The target was a cyclin from Paramecium, or possibly a single domain of it. The site was a largely helical surface with adjoining loops, mixing hydrophobic and charged side chains, and the binder was a nanobody. All structures and binding effects here were inferred by computation, not observed.

Target sequence: MQPINQLLLTIAKILEEILQETDPLSLQQASPFHTQRTPSISIENYIQRIAKYAHCNSVCFVFALIYLDKIQEMHQNVVLNSNCIHRFMIVSIMVAIKYYDDEYYKNEYYAKVGGLSLKEINQLEKEFLNMLNYELFIQKEVFEVYEERLKQYEVIEI

Starting nanobody: EVQLLESGGGEVQPGGSLRLSCAASGFTLSRKDMSWYRQAPGKQREWVSTIYMGGDTEYAESVKGRFTISRDNAKNTLYLQMSSLRAEDTAVYYCATSRTFPSLGGDPKGMNYWGQGTLVTVKP

Modelled complex:
Amino acid sequence: MQPINQLLLTIAKILEEILQETDPLSLQQASPFHTQRTPSISIENYIQRIAKYAHCNSVCFVFALIYLDKIQEMHQNVVLNSNCIHRFMIVSIMVAIKYYDDEYYKNEYYAKVGGLSLKEINQLEKEFLNMLNYELFIQKEVFEVYEERLKQYEVIEI
Amino acid sequence: EVQLLESGGGEVQPGGSLRLSCAASGFTLSRKDMSWYRQAPGKQREWVSTIYMGGDTEYAESVKGRFTISRDNAKNTLYLQMSSLRAEDTAVYYCATSRTFPSLGGDPKGMNYWGQGTLVTVKP
Repeated sequence: MQPINQLLLTIAKILEEILQETDPLSLQQASPFHTQRTPSISIENYIQRIAKYAHCNSVCFVFALIYLDKIQEMHQNVVLNSNCIHRFMIVSIMVAIKYYDDEYYKNEYYAKVGGLSLKEINQLEKEFLNMLNYELFIQKEVFEVYEERLKQYEVIEI
Repeated sequence: EVQLLESGGGEVQPGGSLRLSCAASGFTLSRKDMSWYRQAPGKQREWVSTIYMGGDTEYAESVKGRFTISRDNAKNTLYLQMSSLRAEDTAVYYCATSRTFPSLGGDPKGMNYWGQGTLVTVKP
């Protein structure tokens, strides 16, 4: 596992590139994660805020990326763009923490970290789990693929 | 805006060669797993080959040793060099990639971005 600061930067860059692909698309249907306004905080600063306050194992950020990819594969109509990525990020990381980490906070805490109300994060958690068909287990082999690909991404960027 | 544009298809005799190109825009090709698929008349679209972000390649058994996938990162272009062509290689060829971080080859349902295709016809 690469150092946490490098991991967060790499994930933020990956997500920013996805947004460059998806933001130009004409999105006619929104999910509960989509908002009318793009948040002013950058992806990088948002993930760093989550990492600072969530006090979680760094592998949870890799699991969150895997969950986001699974959702995109399973739901072609759900497009990750600037209007939804922040809400997807906080919820995916929270779900990863609750499933894989030994200790975690109540949803109200993660709501404050993510800039959401408790009502909003509870609704989004329910929707997120439904989109994944409650299949949260990640095979070791899948995780190892993502670790290797994250390293490869860093080398190409440098 | 993501666009993929295939070219280089045409008619060829058995045993001949063709080089297909896929010009990509709207994303950096070297940071994606890029794949070729093909669809023969009356058949399902099938995976042909993938070049991974790191440069490793994979091929369907039916084309191993005859097809070579490559890319030119400076031109943002994917290639498929086809040799020893057979009648069963007749198909529309598509380049594809996905929005997911790994775009592993295989099931076409996992791909989000498709070109319009280029027809390859190997005469009997």

Numbering runs sequentially along each chain and follows no antibody scheme. At the outset, the binder's F101 in CDR3 lay against target I14, Y146, R149, L150 and Y153. In CDR1, binder R31, K32 and D33 formed salt bridges with target E17, E21 and R149, respectively. Each replacement was compared with the reference, meaning the best design up to that point.

## Step 1: R99→F

R99→F was evaluated for its effect on binding, and the prediction was strongly unfavorable. This CDR3 arginine had only grazed target I18, E21, T22, L25, Q72 and V79. With phenylalanine, the nanobody could not be placed reliably, which suggested that the arginine's charge or flexibility mattered more than its light contacts implied.

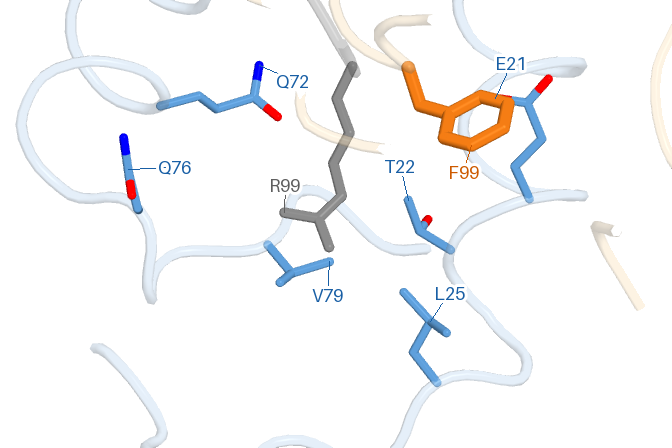
R99→F near target E21, T22 and L25, with the old side chain gray, the new one orange and target residues blue. Throughout, dashed lines are the polar contacts of just the one model drawn; the text goes by what most predictions agree on, which may be fewer bonds.

## Step 2: D33→N

Given D33→N, the model expected greatly diminished binding. The CDR1 aspartate had formed a salt bridge with target R149, and the variant had no dependable bound structure. Asparagine keeps roughly the same shape but is neutral, so the missing negative charge was the likely cause.

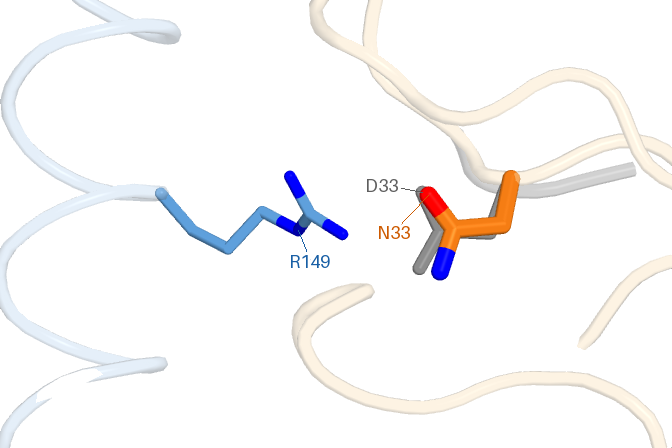
D33→N beside target R149.

## Step 3: R99→W

The R99→W variant was predicted to bind far less tightly than the reference. Arginine's glancing contacts around target E21 and T22 gave way to an uncertain placement of the whole binder. A broad, rigid indole may have been hard to fit where a slender chain had been.

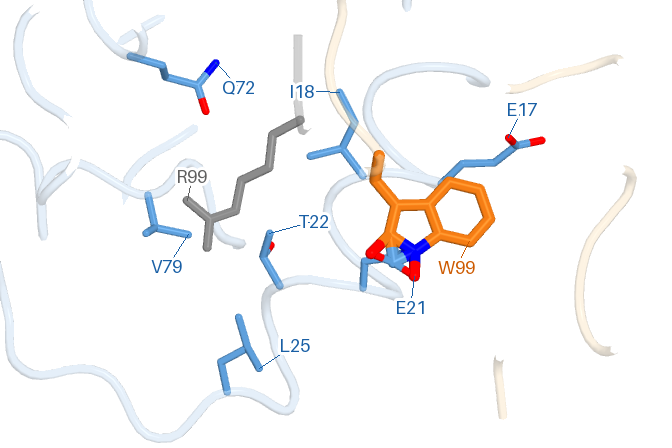
R99→W with target E17, I18, E21, T22 and L25.

## Step 4: G54→L

For G54→L, the computed call on binding was strongly unfavorable. The CDR2 glycine had just brushed target Q152, and no convincing complex emerged with leucine. The loop may have needed glycine's backbone freedom, or simply lacked room for a side chain.

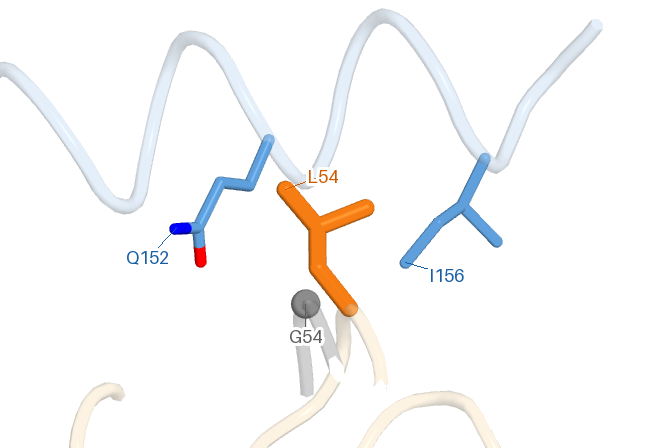
G54→L near target Q152 and I156.

## Step 5: M53→Y

With M53→Y, binding was expected to diminish. Like the methionine, the tyrosine in CDR2 rested against target R149, Q152, Y153 and I156, and it added a hydrogen bond to the backbone of R149. However, binder Y113 lost its hydrogen bond to target E21. The stiffer ring perhaps shifted the nanobody enough to outweigh the local gain.

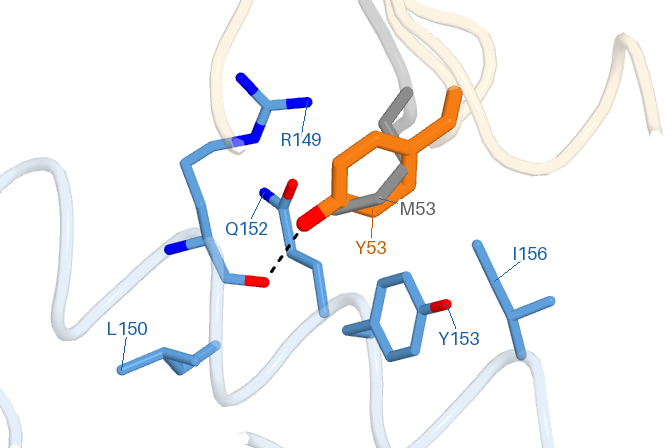
M53→Y among target R149, L150, Q152, Y153 and I156.

## Step 6: T100→H

The modelled T100→H complex was much weaker than the reference. Threonine in CDR3 had sat against target D69, whereas histidine left the binding arrangement unresolved. The larger ring may have crowded the spot where the backbone of binder F101 also bonded to that aspartate.

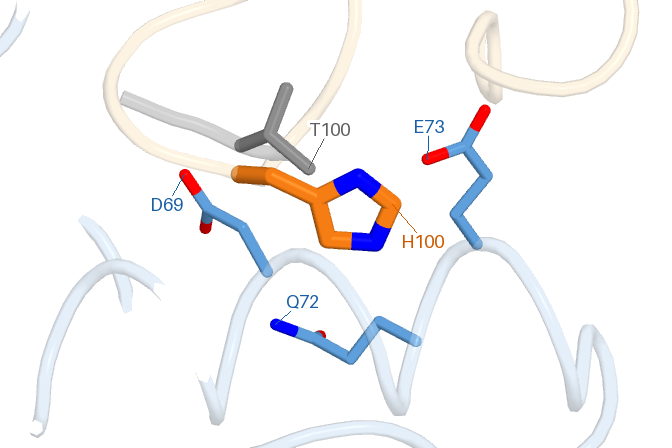
T100→H with target D69, Q72 and E73.

## Step 7: R99→Y

R99→Y was assessed, and its predicted effect on binding was strongly unfavorable. The arginine had lain loosely between target E21 and Q72, but tyrosine gave no trustworthy complex. Adding a hydroxyl evidently did not make an aromatic ring acceptable, and the starting design remained the reference.

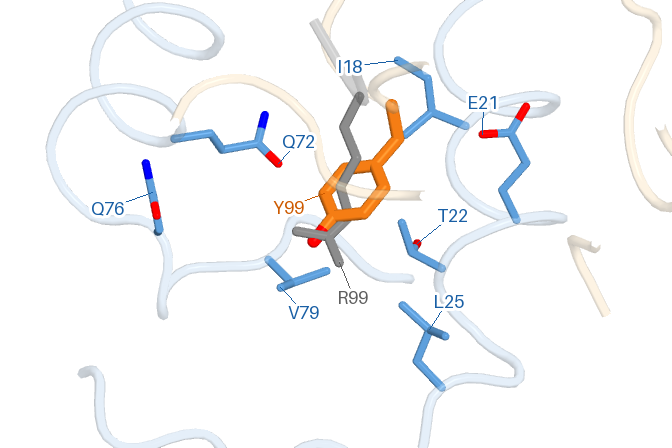
R99→Y near target E21, T22, L25 and Q72.

## Step 8: L104→R

Given L104→R, the model expected improved binding. The CDR3 leucine had made no lasting target contact, while arginine lay against target E73 and formed a salt bridge with it. A long, positive side chain suited this acidic neighbor, apparently enough to offset the loss of binder R31's salt bridge to target E157. This variant became the reference.

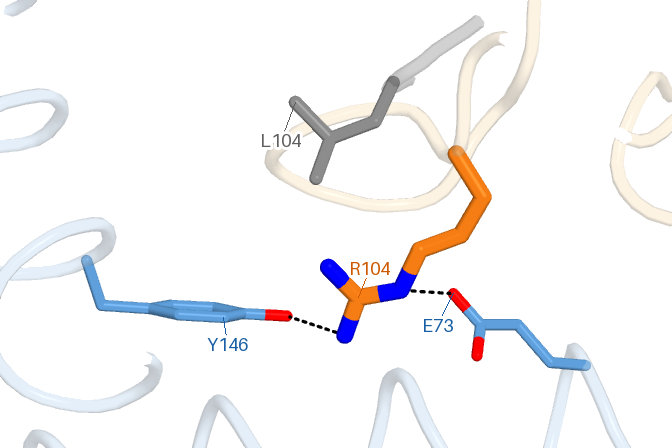
L104→R with target E73 and Y146.

## Step 9: R99→N

The R99→N variant was computed to bind far less tightly than the reference. Arginine by now rested on target T22, and asparagine did too, but the neighboring contacts changed. Binder T100 moved its contact from target D69 to Q72, binder F101 lost its backbone hydrogen bond to target D69, and binder Y113 lost its bond to target E21. The arginine therefore seemed to help hold CDR3 in position, which a short, neutral side chain could not.

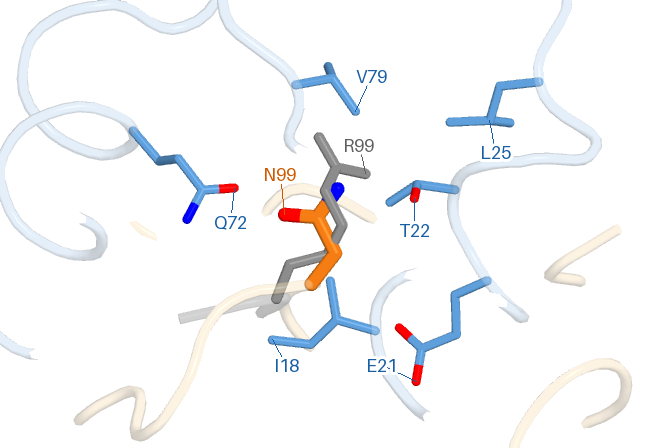
R99→N near target I18, E21, T22 and Q72.

## Step 10: D107→N

The predicted verdict on D107→N was unfavorable. Neither residue at this CDR3 position touched the target consistently. Binder R31 regained its salt bridge to target E157, while binder R99 eased away from target T22. These contacts did not explain the decline.

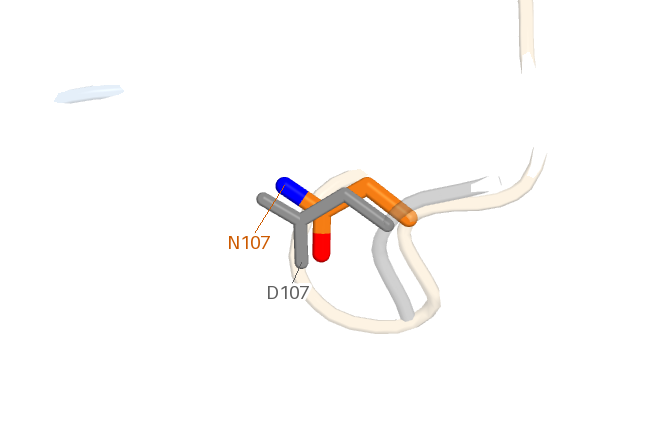
D107→N, with no target residue close enough to draw.

## Step 11: P102→V

With P102→V, binding was expected to improve. Valine kept the CDR3 proline's packing against target Y146 and R149 and added a backbone hydrogen bond to target D69. Proline has no amide hydrogen to donate, so valine plausibly supplied one while remaining compact and hydrophobic. Binder R99 no longer rested on target T22, but the replacement was carried forward with R104.

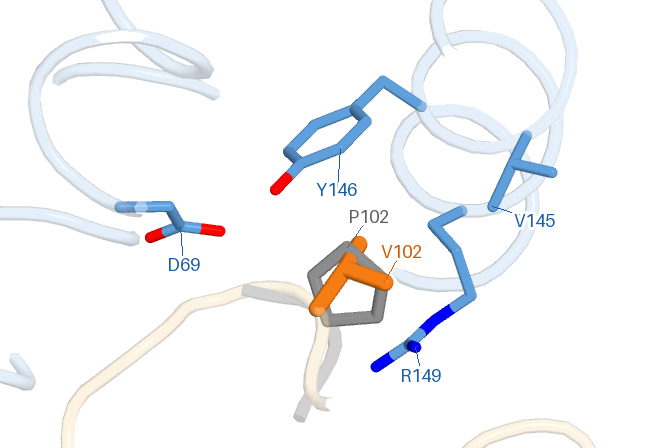
P102→V among target D69, V145, Y146 and R149.

## Step 12: N112→H

The modelled N112→H complex was tighter than the reference. This CDR3 asparagine, initially hydrogen-bonded to target Q76, by now only skimmed it. Histidine leaned on target Q72 and hydrogen-bonded to its backbone, while the backbone of binder M111 gained a bond to target Q76. The imidazole probably helped by offering both a flat surface and a polar nitrogen. H112 joined R104 and V102 in the reference.

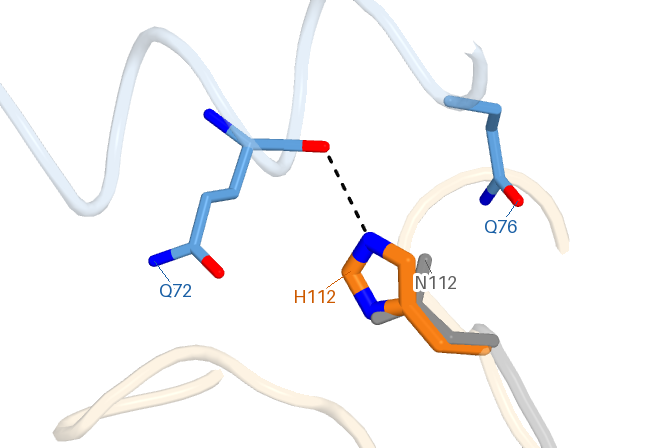
N112→H beside target Q72 and Q76.

## Step 13: Y52→N

Y52→N was evaluated, and the computed call was neutral. Both side chains at this CDR2 position made only marginal contact with target R149, suggesting that the ring contributed little. Binder R104 lost its salt bridge to target E73, and the contacts did not show why that carried no clear cost. The reference kept its tyrosine.

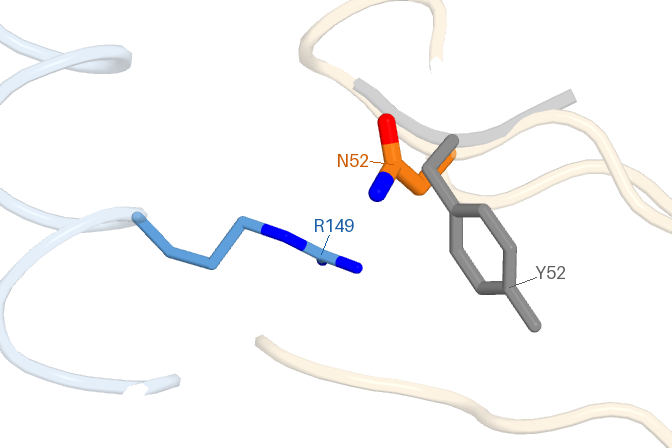
Y52→N near target R149.

## Step 14: R99→L

Given R99→L, the model expected diminished binding. Leucine settled against target E21 and T22, which arginine had only grazed, but binder Y113 lost both its hydrogen bond and its packing with E21. A branched hydrocarbon was probably a poorer neighbor for that glutamate than a positive group, despite the closer contact. The arginine stayed.

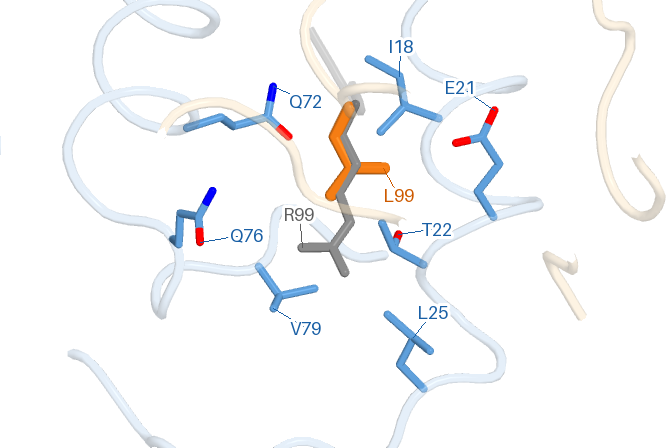
R99→L with target I18, E21, T22 and L25.

## Step 15: K109→A

The K109→A variant was predicted to bind about as tightly as the reference. This CDR3 residue hydrogen-bonded to target Q76 through its backbone, and alanine preserved that bond. The lysine side chain thus appeared dispensable, but removing it brought no clear gain, and the reference was unchanged.

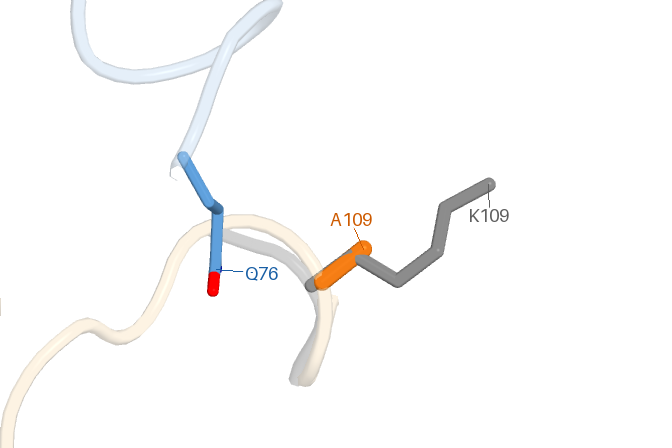
K109→A beside target Q76.

## The resulting design

The best design combined L104→R, P102→V and N112→H, all in CDR3. It was predicted to bind far better than the starting nanobody, and its interface was modelled with confidence.

Final nanobody: EVQLLESGGGEVQPGGSLRLSCAASGFTLSRKDMSWYRQAPGKQREWVSTIYMGGDTEYAESVKGRFTISRDNAKNTLYLQMSSLRAEDTAVYYCATSRTFVSRGGDPKGMHYWGQGTLVTVKP

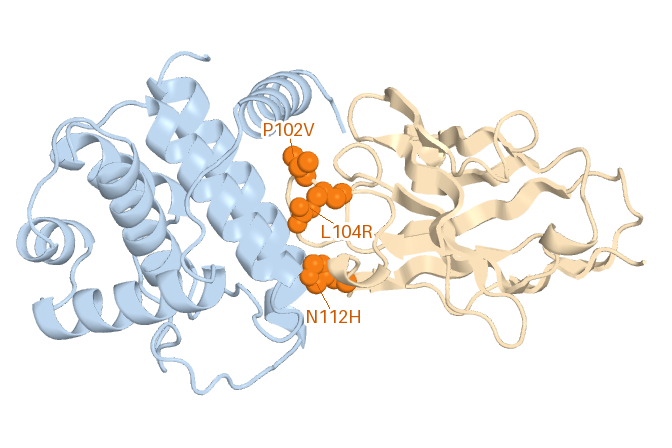
The final complex, with the target pale blue, the binder pale orange and the side chains changed by P102→V, L104→R and N112→H as orange spheres.

The predictions favored a binder that presented CDR3 to both the hydrophobic patch and the polar residues beside it. Binder F101, never varied, supplied an aromatic ring against target I14, L65, Y146, R149, L150 and Y153. Next to it, position 102 did better with a compact hydrophobic residue whose backbone could also bond to target D69. A long, positive side chain at binder 104 suited target E73, and a polar ring at 112 suited target Q72. Binder 109 and 111 engaged target Q76 through their backbones.

Around that core, the modelled interface paired positive binder residues at 31 and 32 with target E17 and E21, with binder Y113 also bonding to E21. The predictions favored keeping an acid at binder 33 opposite target R149, flexible methionine at 53, and aspartate at 107, the last for unclear reasons. They disfavored the bulkier residues tried at binder 54 and 100, and every aromatic, aliphatic or short polar substitute tried for R99. They also argued against gaining a local contact at the expense of the bonds to target E21.